The target is methionyl-tRNA formyltransferase from the Terrabacteria group, possibly a single domain of it.

Target sequence: MSKIIFMGTPDFSTSILEMLIEKEEVIAVVTQPDRPVGRKRVLTPPPVKQVAVAHQIPVYQPEKLVHSDELEQLLAMECDLIVTAAFGQLLPEQLLEHPRFWCCKRTRILIT

Starting antibody Fv, numbered sequentially along its heavy (H:) and light (L:) chains: VH: EVQLVQSGAEVKKPGASVKVSCKASGYTFTIATMYWVRQAPGQGLEWIGEIDPKNGNTNFNEKFKSRATLTVDTSTSTAYLELSSLRSEDTAVYYCARKTPHGYWGQGTLVTVSS VL: DIQMTQSPSSLSASVGDRVTITCKASQNVRRRLAWFQQKPGKAPKGLIYSARFLSSGVPSRFSGSGSGTDFTLTISSLQPEDFATYYCQQDFSEPLTFGQGTKVEIK

Computed backbone of the complex, before any changes:
Amino acid sequence: MSKIIFMGTPDFSTSILEMLIEKEEVIAVVTQPDRPVGRKRVLTPPPVKQVAVAHQIPVYQPEKLVHSDELEQLLAMECDLIVTAAFGQLLPEQLLEHPRFWCCKRTRILIT
Amino acid sequence: EVQLVQSGAEVKKPGASVKVSCKASGYTFTIATMYWVRQAPGQGLEWIGEIDPKNGNTNFNEKFKSRATLTVDTSTSTAYLELSSLRSEDTAVYYCARKTPHGYWGQGTLVTVSS
Amino acid sequence: DIQMTQSPSSLSASVGDRVTITCKASQNVRRRLAWFQQKPGKAPKGLIYSARFLSSGVPSRFSGSGSGTDFTLTISSLQPEDFATYYCQQDFSEPLTFGQGTKVEIK
């Protein structure tokens, strides 16, 4: 079982997260902050957060990951892979180099 | 501020066991692996093993695997090293350290093994 | 087991000197290499992680470089508080192993 940090936000990323939860060990989820949605502007968790909470996986929602306290916490976690699917923020080099096997797998950061 | 505070010095006879504690503060205890290292007088650093406090999983240096036990108590944010069947060559300062990112070590615990 | 060999074992230098310490791994450890500083009677202190990133609070005169098997710690302008023993350590493969140390002394 690989230890995975998953980064993603929109609904279409949730199928990847659910597959990883089933087959591997997802130790943390990183997603965008809750945002007002709809005409009433109700503060709504991202779809990826909703899946993570349902599976009792710790969720990190920095406004900006670079220089954040969340980054320091993620760097303290040992992981084998970082998997991104439409997360929507730049990843600092320390995090890109953090996973044990990141260069042995081609499932990677989707940097927009 | 991250701090690791270890238990006090111990004097033991050969054949005895010792249990060293390491109380963590200033971070969420379960996010980071804790490792244990020893340093005999005038010598370098030797890795004993590590424990993942989230699930209790351990990995050991083979040299210590039969005699070392690593545990955690997440309710007190404390890690423990127990070393059994002590010999005089086990005399050393024992350190706990948060594995990643590096830079956070306990102050050390001197264990002296003598007749 | 991966052996870590530091060079030199000791060196003498003056305040203001550029100091370079090397660490060689017996097998490829990618960039999973850390540097520690230890003063007599004290616990080690982290300087560099992942071969090149400064640990929090470490002065910018310290730098690390390398990947694979050959690594370097550089102190660009040695200060009085830098006289200590320096260790490299790999965390790529268990058991985790340290170099034998490099003692930096006043000339």
């Amino acid at each position: 079982m690989s230890k995975i940090i998953f980064m993603g936000t929109p609904d279409f990323s949730t199928s990847i997260l659910e597959m990883l939860i089933e087959k591997e060990e997802v130790i943390a989820v990183v997603t965008q902050p809750d945002r007002p949605v709809g005409r009433k502007r109700v503060l709504t968790p991202p779809p990826v957060k909703q899946v993570a909470v349902a599976h009792q996986i710790p969720v990190y929602q920095p406004e900006k990951l670079v220089h954040s306290d969340e980054l320091e916490q993620l760097l303290a976690m040992e992981c084998d892979l970082i998997v991104t699917a439409a997360f929507g923020q730049l990843l600092p080099e320390q995090l890109l180099e953090h996973p044990r096997f990141w260069c042995c797998k081609r499932t990677r950061i989707l940097i927009t | 501020e991250v701090q690791l505070v270890q238990s006090g010095a111990e004097v033991k006879k050969p054949g005895a066991s010792v249990k060293v504690s390491c109380k963590a503060s200033g971070y969420t205890f379960t996010i980071a692996t804790m490792y244990w290292v020893r340093q005999a007088p005038g010598q370098g650093l030797e890795w004993i093993g590590e424990i993942d406090p989230k699930n209790g999983n351990t990995n050991f240096n083979e040299k210590f695997k039969s005699r070392a036990t690593l545990t955690v108590d997440t309710s007190t944010s404390t890690a423990y090293l127990e070393l059994s069947s002590l010999r005089s060559e086990d005399t050393a300062v024992y350190y706990c350290a948060r594995k990643t990112p590096h830079g956070y070590w306990g102050q050390g615990t001197l264990v002296t093994v003598s007749s | 087991d991966i052996q870590m060999t530091q060079s030199p074992s000791s060196l003498s230098a003056s305040v203001g000197d550029r100091v370079t310490i090397t660490c060689k791994a017996s097998q490829n450890v990618r960039r999973r290499l850390a540097w520690f500083q230890q003063k007599p009677g004290k616990a080690p202190k982290g300087l560099i992680y992942s071969a090149r990133f400064l640990s929090s609070g470490v002065p910018s005169r310290f730098s690390g470089s390398g990947s694979g098997t050959d690594f370097t710690l550089t102190i660009s302008s040695l200060q009085p508080e830098d006289f200590a023993t320096y260790y490299c350590q790999q965390d790529f493969s268990e058991p985790l192993t340290f170099g034998q140390g490099t003692k930096v002394e006043i000339k």

All structures and binding effects here are computed rather than measured, so they may be mistaken.

## Step 1

What happens with H:E50→R in CDR-H2 and L:S50→T in CDR-L2?

The pair is predicted to boost binding and becomes the template, the design that later steps build on. H:E50 lies close to target E78, so replacing it probably relieves repulsion, although the arginine finds no lasting partner. L:T50 packs against target E97, which serine only grazes. H:Y35 also gains a hydrogen bond to E78, and L:F92 settles against target R100 and F101. Either substitution could be responsible.

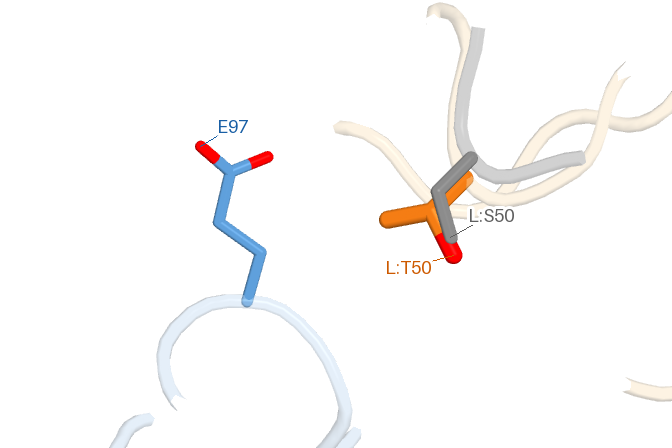
L:S50→T beside E97, with the old side chain gray, the new one orange and the target blue. These views use one predicted model apiece and draw its polar contacts as dashes; the description keeps to bonds found in a majority of the models.

## Step 2

How do L:R30→K and L:R32→I in CDR-L1 fare?

This variant is predicted to bind far more weakly, so the template stays. The arginines hydrogen-bond to the target backbone, L:R30 at F101 and L:R32 at H98. Lysine makes no stable contact, isoleucine only rests against target P99, and the antibody shifts. Losing those backbone bonds is a likely cause.

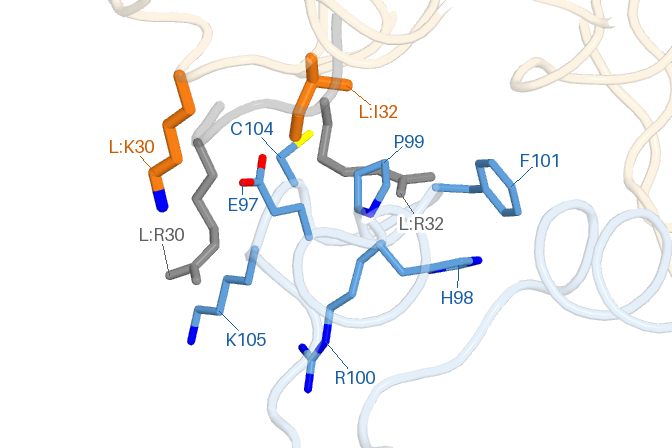
L:R30→K and L:R32→I near target H98, P99, R100 and F101.

## Step 3

What comes of combining H:R98→L in CDR-H3, L:R32→I in CDR-L1 and L:F53→Y in CDR-L2?

The combination is far inferior by the score and is dropped. In the template, H:R98 skims target A76, L:R32 bonds to the H98 backbone, and L:F53 lies on the helical residues E93, Q94 and E97. The variant cannot be placed reliably, so no new contacts explain the result.

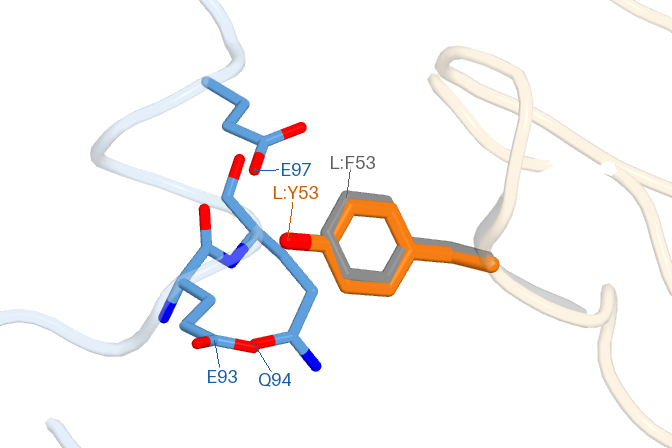
L:F53→Y near target E93, Q94 and E97, with the variant laid onto the template's pose.

## Step 4

What is the effect of H:P101→V in CDR-H3 with L:R31→H in CDR-L1?

They are predicted to diminish binding sharply, and neither is kept. Proline fits against target L75 and A76, whereas valine retains only L75. Histidine, like arginine, hardly reaches target E97. Reduced packing may contribute, as may a new approach of L:E94 to the similarly charged target E78.

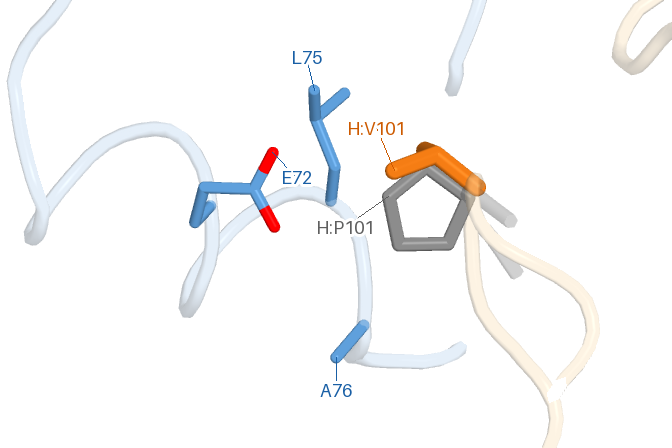
H:P101→V beside target E72, L75 and A76.

## Step 5

How does the design respond to L:Y49→L in the framework and L:T50→K in CDR-L2?

It is predicted to bind more weakly, leaving the template unchanged. Leucine loses tyrosine's faint contact with target L75 and Q94, and lysine lies against H98 instead of E97. The cost may arise elsewhere: H:K99 loses its salt bridge to target E78, and L:F92 its packing on R100 and F101.

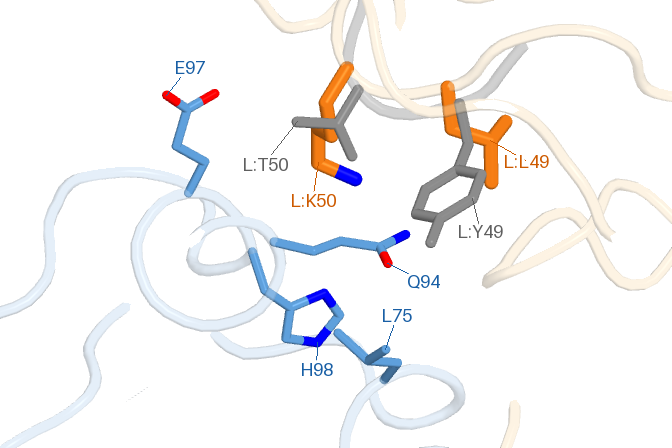
L:Y49→L and L:T50→K with target L75, Q94, E97 and H98.

## Step 6

What about H:D52→G in CDR-H2, L:R32→T in CDR-L1 and L:T50→K in CDR-L2?

By the score this set is far inferior, and it is discarded. Glycine removes the salt bridge to target K3, threonine gives up arginine's hold on H98 and R100, and lysine only brushes E97 and H98. These losses plausibly add up.

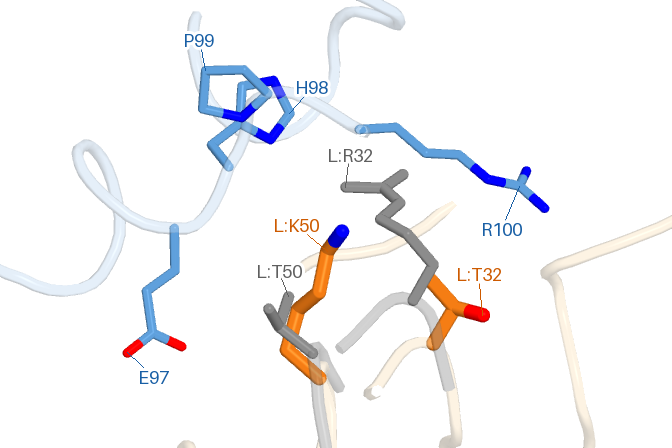
L:R32→T and L:T50→K near target E97, H98, P99 and R100.

## Step 7

What do L:T50→V and L:F53→Y do in CDR-L2?

They are predicted to diminish binding greatly, so the template stands. Valine packs against target Q94 and E97, while tyrosine hydrogen-bonds to E93 but leaves E97. The antibody also moves, losing the L:R52 salt bridge to E97, the H:Y35 bond to E78 and H:I31 packing on A76. That seems to outweigh new salt bridges from L:R30 and L:R31.

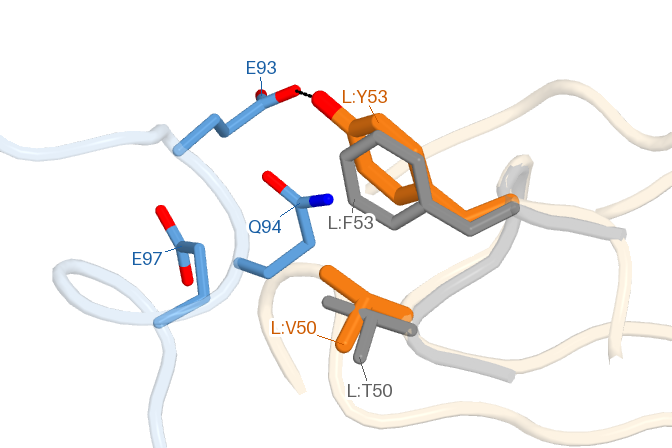
L:T50→V and L:F53→Y at target E93, Q94 and E97, with the old binder laid onto the new pose.

## Step 8

Where do H:Y35→D in CDR-H1 and L:F92→I in CDR-L3 lead?

Predicted binding is about the same, and the template is retained. Aspartate loses tyrosine's contacts with target E78. Isoleucine still packs against R100 but lacks the backbone hydrogen bond and the F101 contact. A new salt bridge from H:R50 to E78 may compensate, even though H:R50 and L:R32 now lie near the positive target R100.

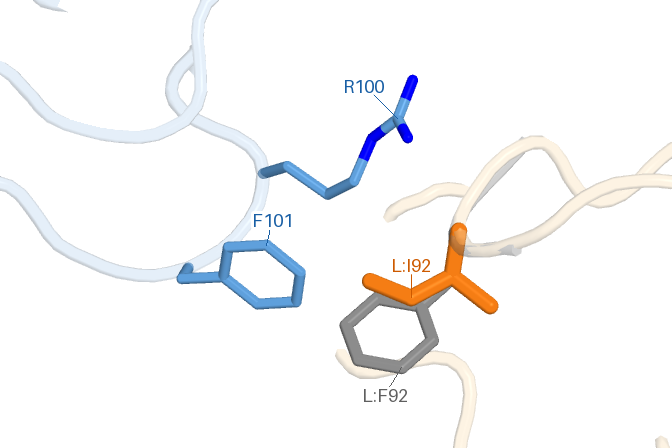
L:F92→I beside target R100 and F101.

## Step 9

What follows from H:I31→L in CDR-H1 and L:F92→R in CDR-L3?

The variant is predicted to bind much more weakly and is set aside. In the template, H:I31 nestles against target Q73, A76 and M77, and L:F92 against R100 and F101. An arginine beside R100 could be repelled, but without a dependable pose this is conjecture.

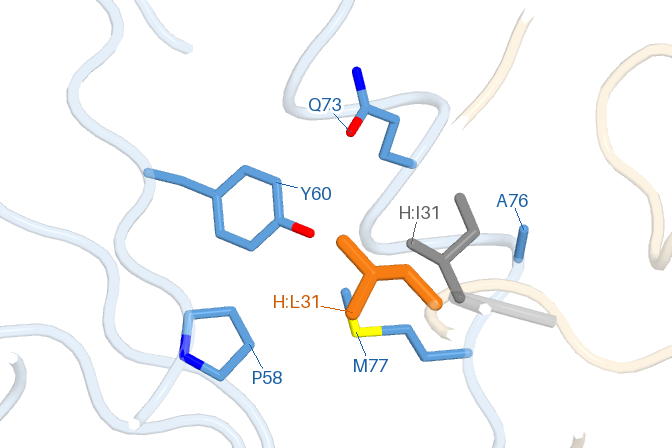
H:I31→L among target P58, Y60, Q73, A76 and M77.

## Step 10

How do H:K99→R in CDR-H3 and L:R31→K in CDR-L1 compare with the template?

The result is superior by the score and becomes the new template. H:R99 preserves the salt bridge to target E78. L:K31 packs against E97 and pairs with its charge, where arginine made only glancing contact, and H:T100 gains packing on A76. Both substitutions conserve charge, so the benefit probably comes from fit.

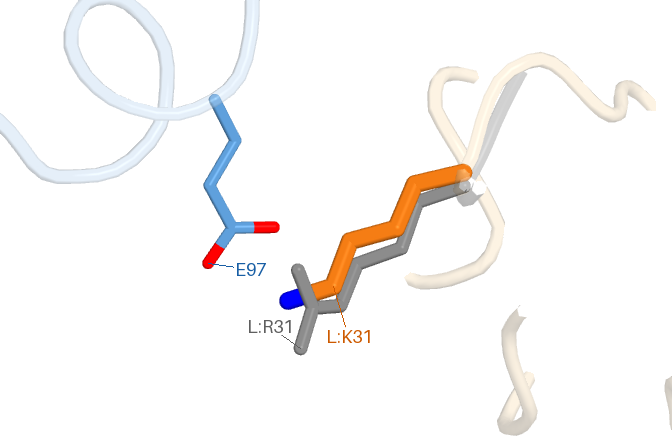
L:R31→K beside target E97.

## Step 11

What results from L:R32→H in CDR-L1 with L:D91→S and L:E94→D in CDR-L3?

This design is predicted to bind more tightly, and all three substitutions enter the template. Histidine keeps the packing on target R100 and hydrogen-bonds to the backbone of P99 and R100 instead of H98. Serine loses aspartate's marginal contact with R100, and neither residue at L:94 engages the target. Histidine may suit this loop by offering hydrogen bonds with less positive charge, though its effect is not isolated.

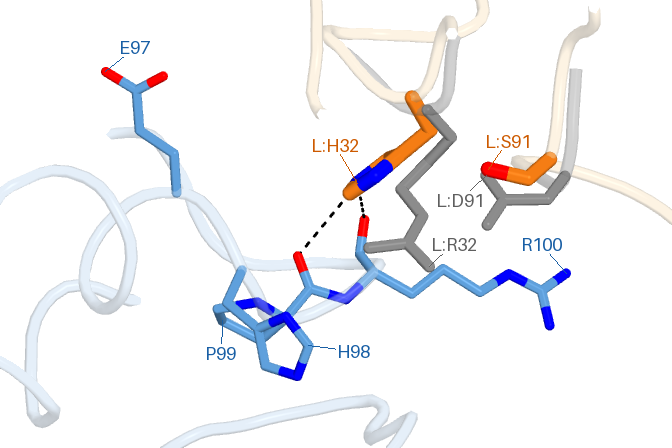
L:R32→H and L:D91→S near target E97, H98, P99 and R100.

## Step 12

What if H:T33→S in CDR-H1, H:R99→K in CDR-H3 and L:F92→D in CDR-L3 come together?

They are predicted to diminish binding steeply and are not carried forward. Serine gains a hydrogen bond to target E78, but the salt bridge from H:99 disappears, along with H:Y35 packing. Aspartate keeps none of phenylalanine's contacts with target R100 and F101. Weakening both sites probably explains the drop.

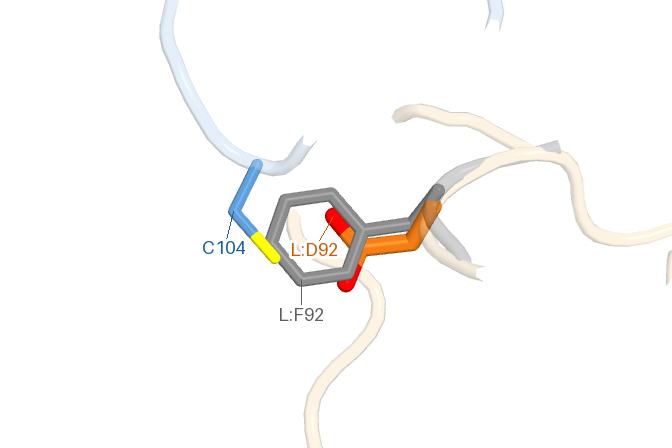
L:F92→D with target C104, the old binder laid onto the new pose.

## Step 13

How does H:R99→K in CDR-H3 fare alongside L:F53→Y in CDR-L2?

The pair is inferior by the score, so the template holds. Lysine maintains the salt bridge to target E78, and tyrosine keeps the helix packing while adding a hydrogen bond to E97. H:T100 loses its packing on A76, but the contacts offer no clear explanation.

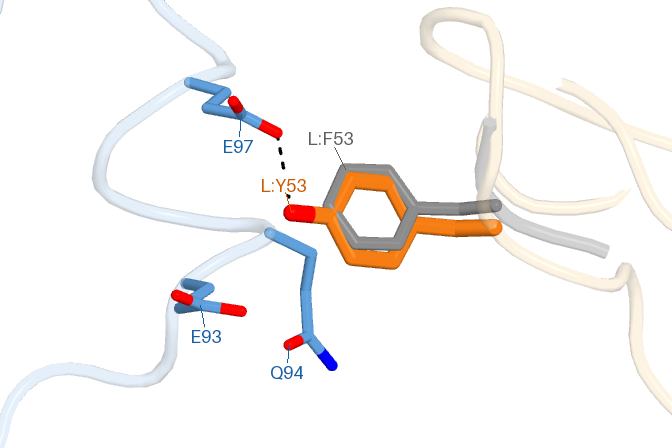
L:F53→Y against target E93, Q94 and E97.

## Step 14

What do H:I31→S in CDR-H1 and H:K54→I in CDR-H2 bring?

Far weaker binding is predicted, and both are rejected. Serine merely skirts target Q73, A76 and M77, which H:I31 covers. Position H:54 trades a slight touch on I27 for one on P58. Lost hydrophobic bulk at H:31 seems the likelier cause, though H:R50 also nears the like-charged target R100.

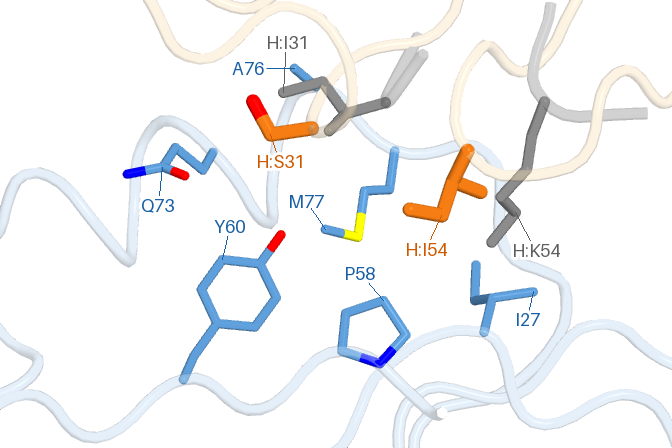
H:I31→S and H:K54→I with target I27, P58, Q73, A76 and M77.

## Step 15

What happens with L:F53→S in CDR-L2 and L:S93→N in CDR-L3?

The variant is predicted to bind more weakly and is not adopted. Serine barely reaches target Q94, whereas the phenyl ring spans E93, Q94 and E97. Asparagine adds a hydrogen bond to target R100, apparently too little to offset that loss.

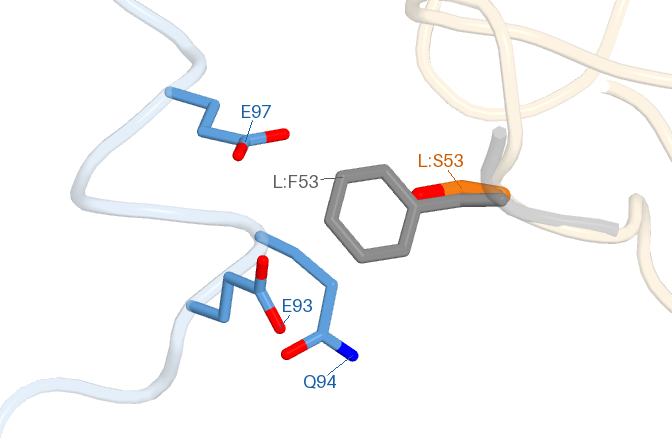
L:F53→S beside target E93, Q94 and E97.

## Step 16

How do H:T33→Y in CDR-H1 and H:P101→I in CDR-H3 turn out?

They are predicted to diminish binding, and the template remains. Tyrosine packs against target E78, which threonine scarcely meets, but H:Y35 loses its own packing there. Isoleucine contacts E72 and L75 instead of L75 and A76, and H:T100 loses its bond to the L75 backbone. As in step 4, proline may seat this loop better.

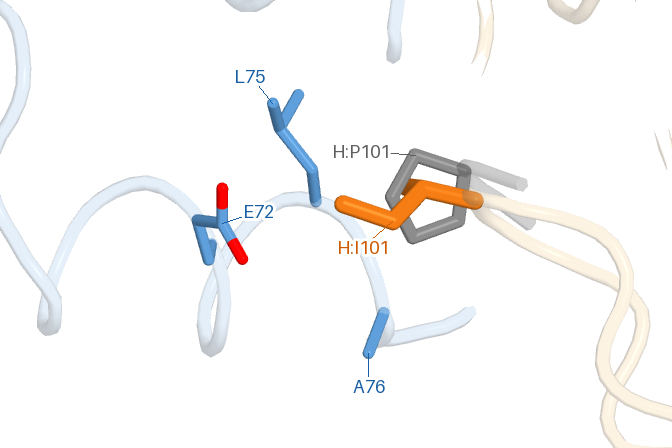
H:P101→I beside target E72, L75 and A76.

## The resulting design

Which design comes out best?

The template from step 11 does, and it is predicted to bind far more tightly than the start, with a confidently modelled interface. It carries H:E50→R, H:K99→R, L:R31→K, L:R32→H, L:S50→T, L:D91→S and L:E94→D.

Its sequence: VH: EVQLVQSGAEVKKPGASVKVSCKASGYTFTIATMYWVRQAPGQGLEWIGRIDPKNGNTNFNEKFKSRATLTVDTSTSTAYLELSSLRSEDTAVYYCARRTPHGYWGQGTLVTVSS VL: DIQMTQSPSSLSASVGDRVTITCKASQNVRKHLAWFQQKPGKAPKGLIYTARFLSSGVPSRFSGSGSGTDFTLTISSLQPEDFATYYCQQSFSDPLTFGQGTKVEIK

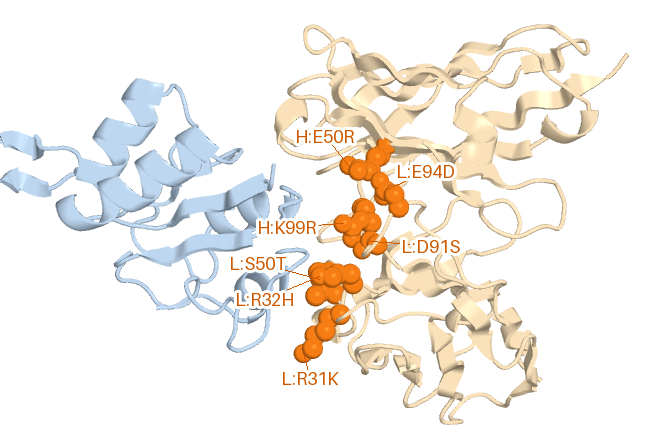
The whole complex, with the target pale blue, the binder pale orange and the substituted side chains as orange spheres.

What does this target want from a binder?

Substitutions always come in groups here, so single-position preferences are inferred. The predictions favor complementary charges: H:R99 at target E78, supported by a hydrogen bond from H:Y35, L:K31 at E97, L:R52 at E93 and E97, and H:D52 at K3. They favor nonpolar packing from H:I31 and H:P101 around target A76, and phenyl rings at L:53 on the E93–E97 helix and L:92 on R100 and F101, although isoleucine may be tolerated at L:92. Compact L:T50 suits E97, while hydrogen-bonding side chains at H:T100, L:R30 and L:H32 hold the target's backbone.

The predictions disfavor designs with an acid at H:50 near E78, serine at H:31, serine or tyrosine at L:53, lysine at L:50, a charge at L:92, isoleucine or threonine at L:32, or a branched replacement for H:P101.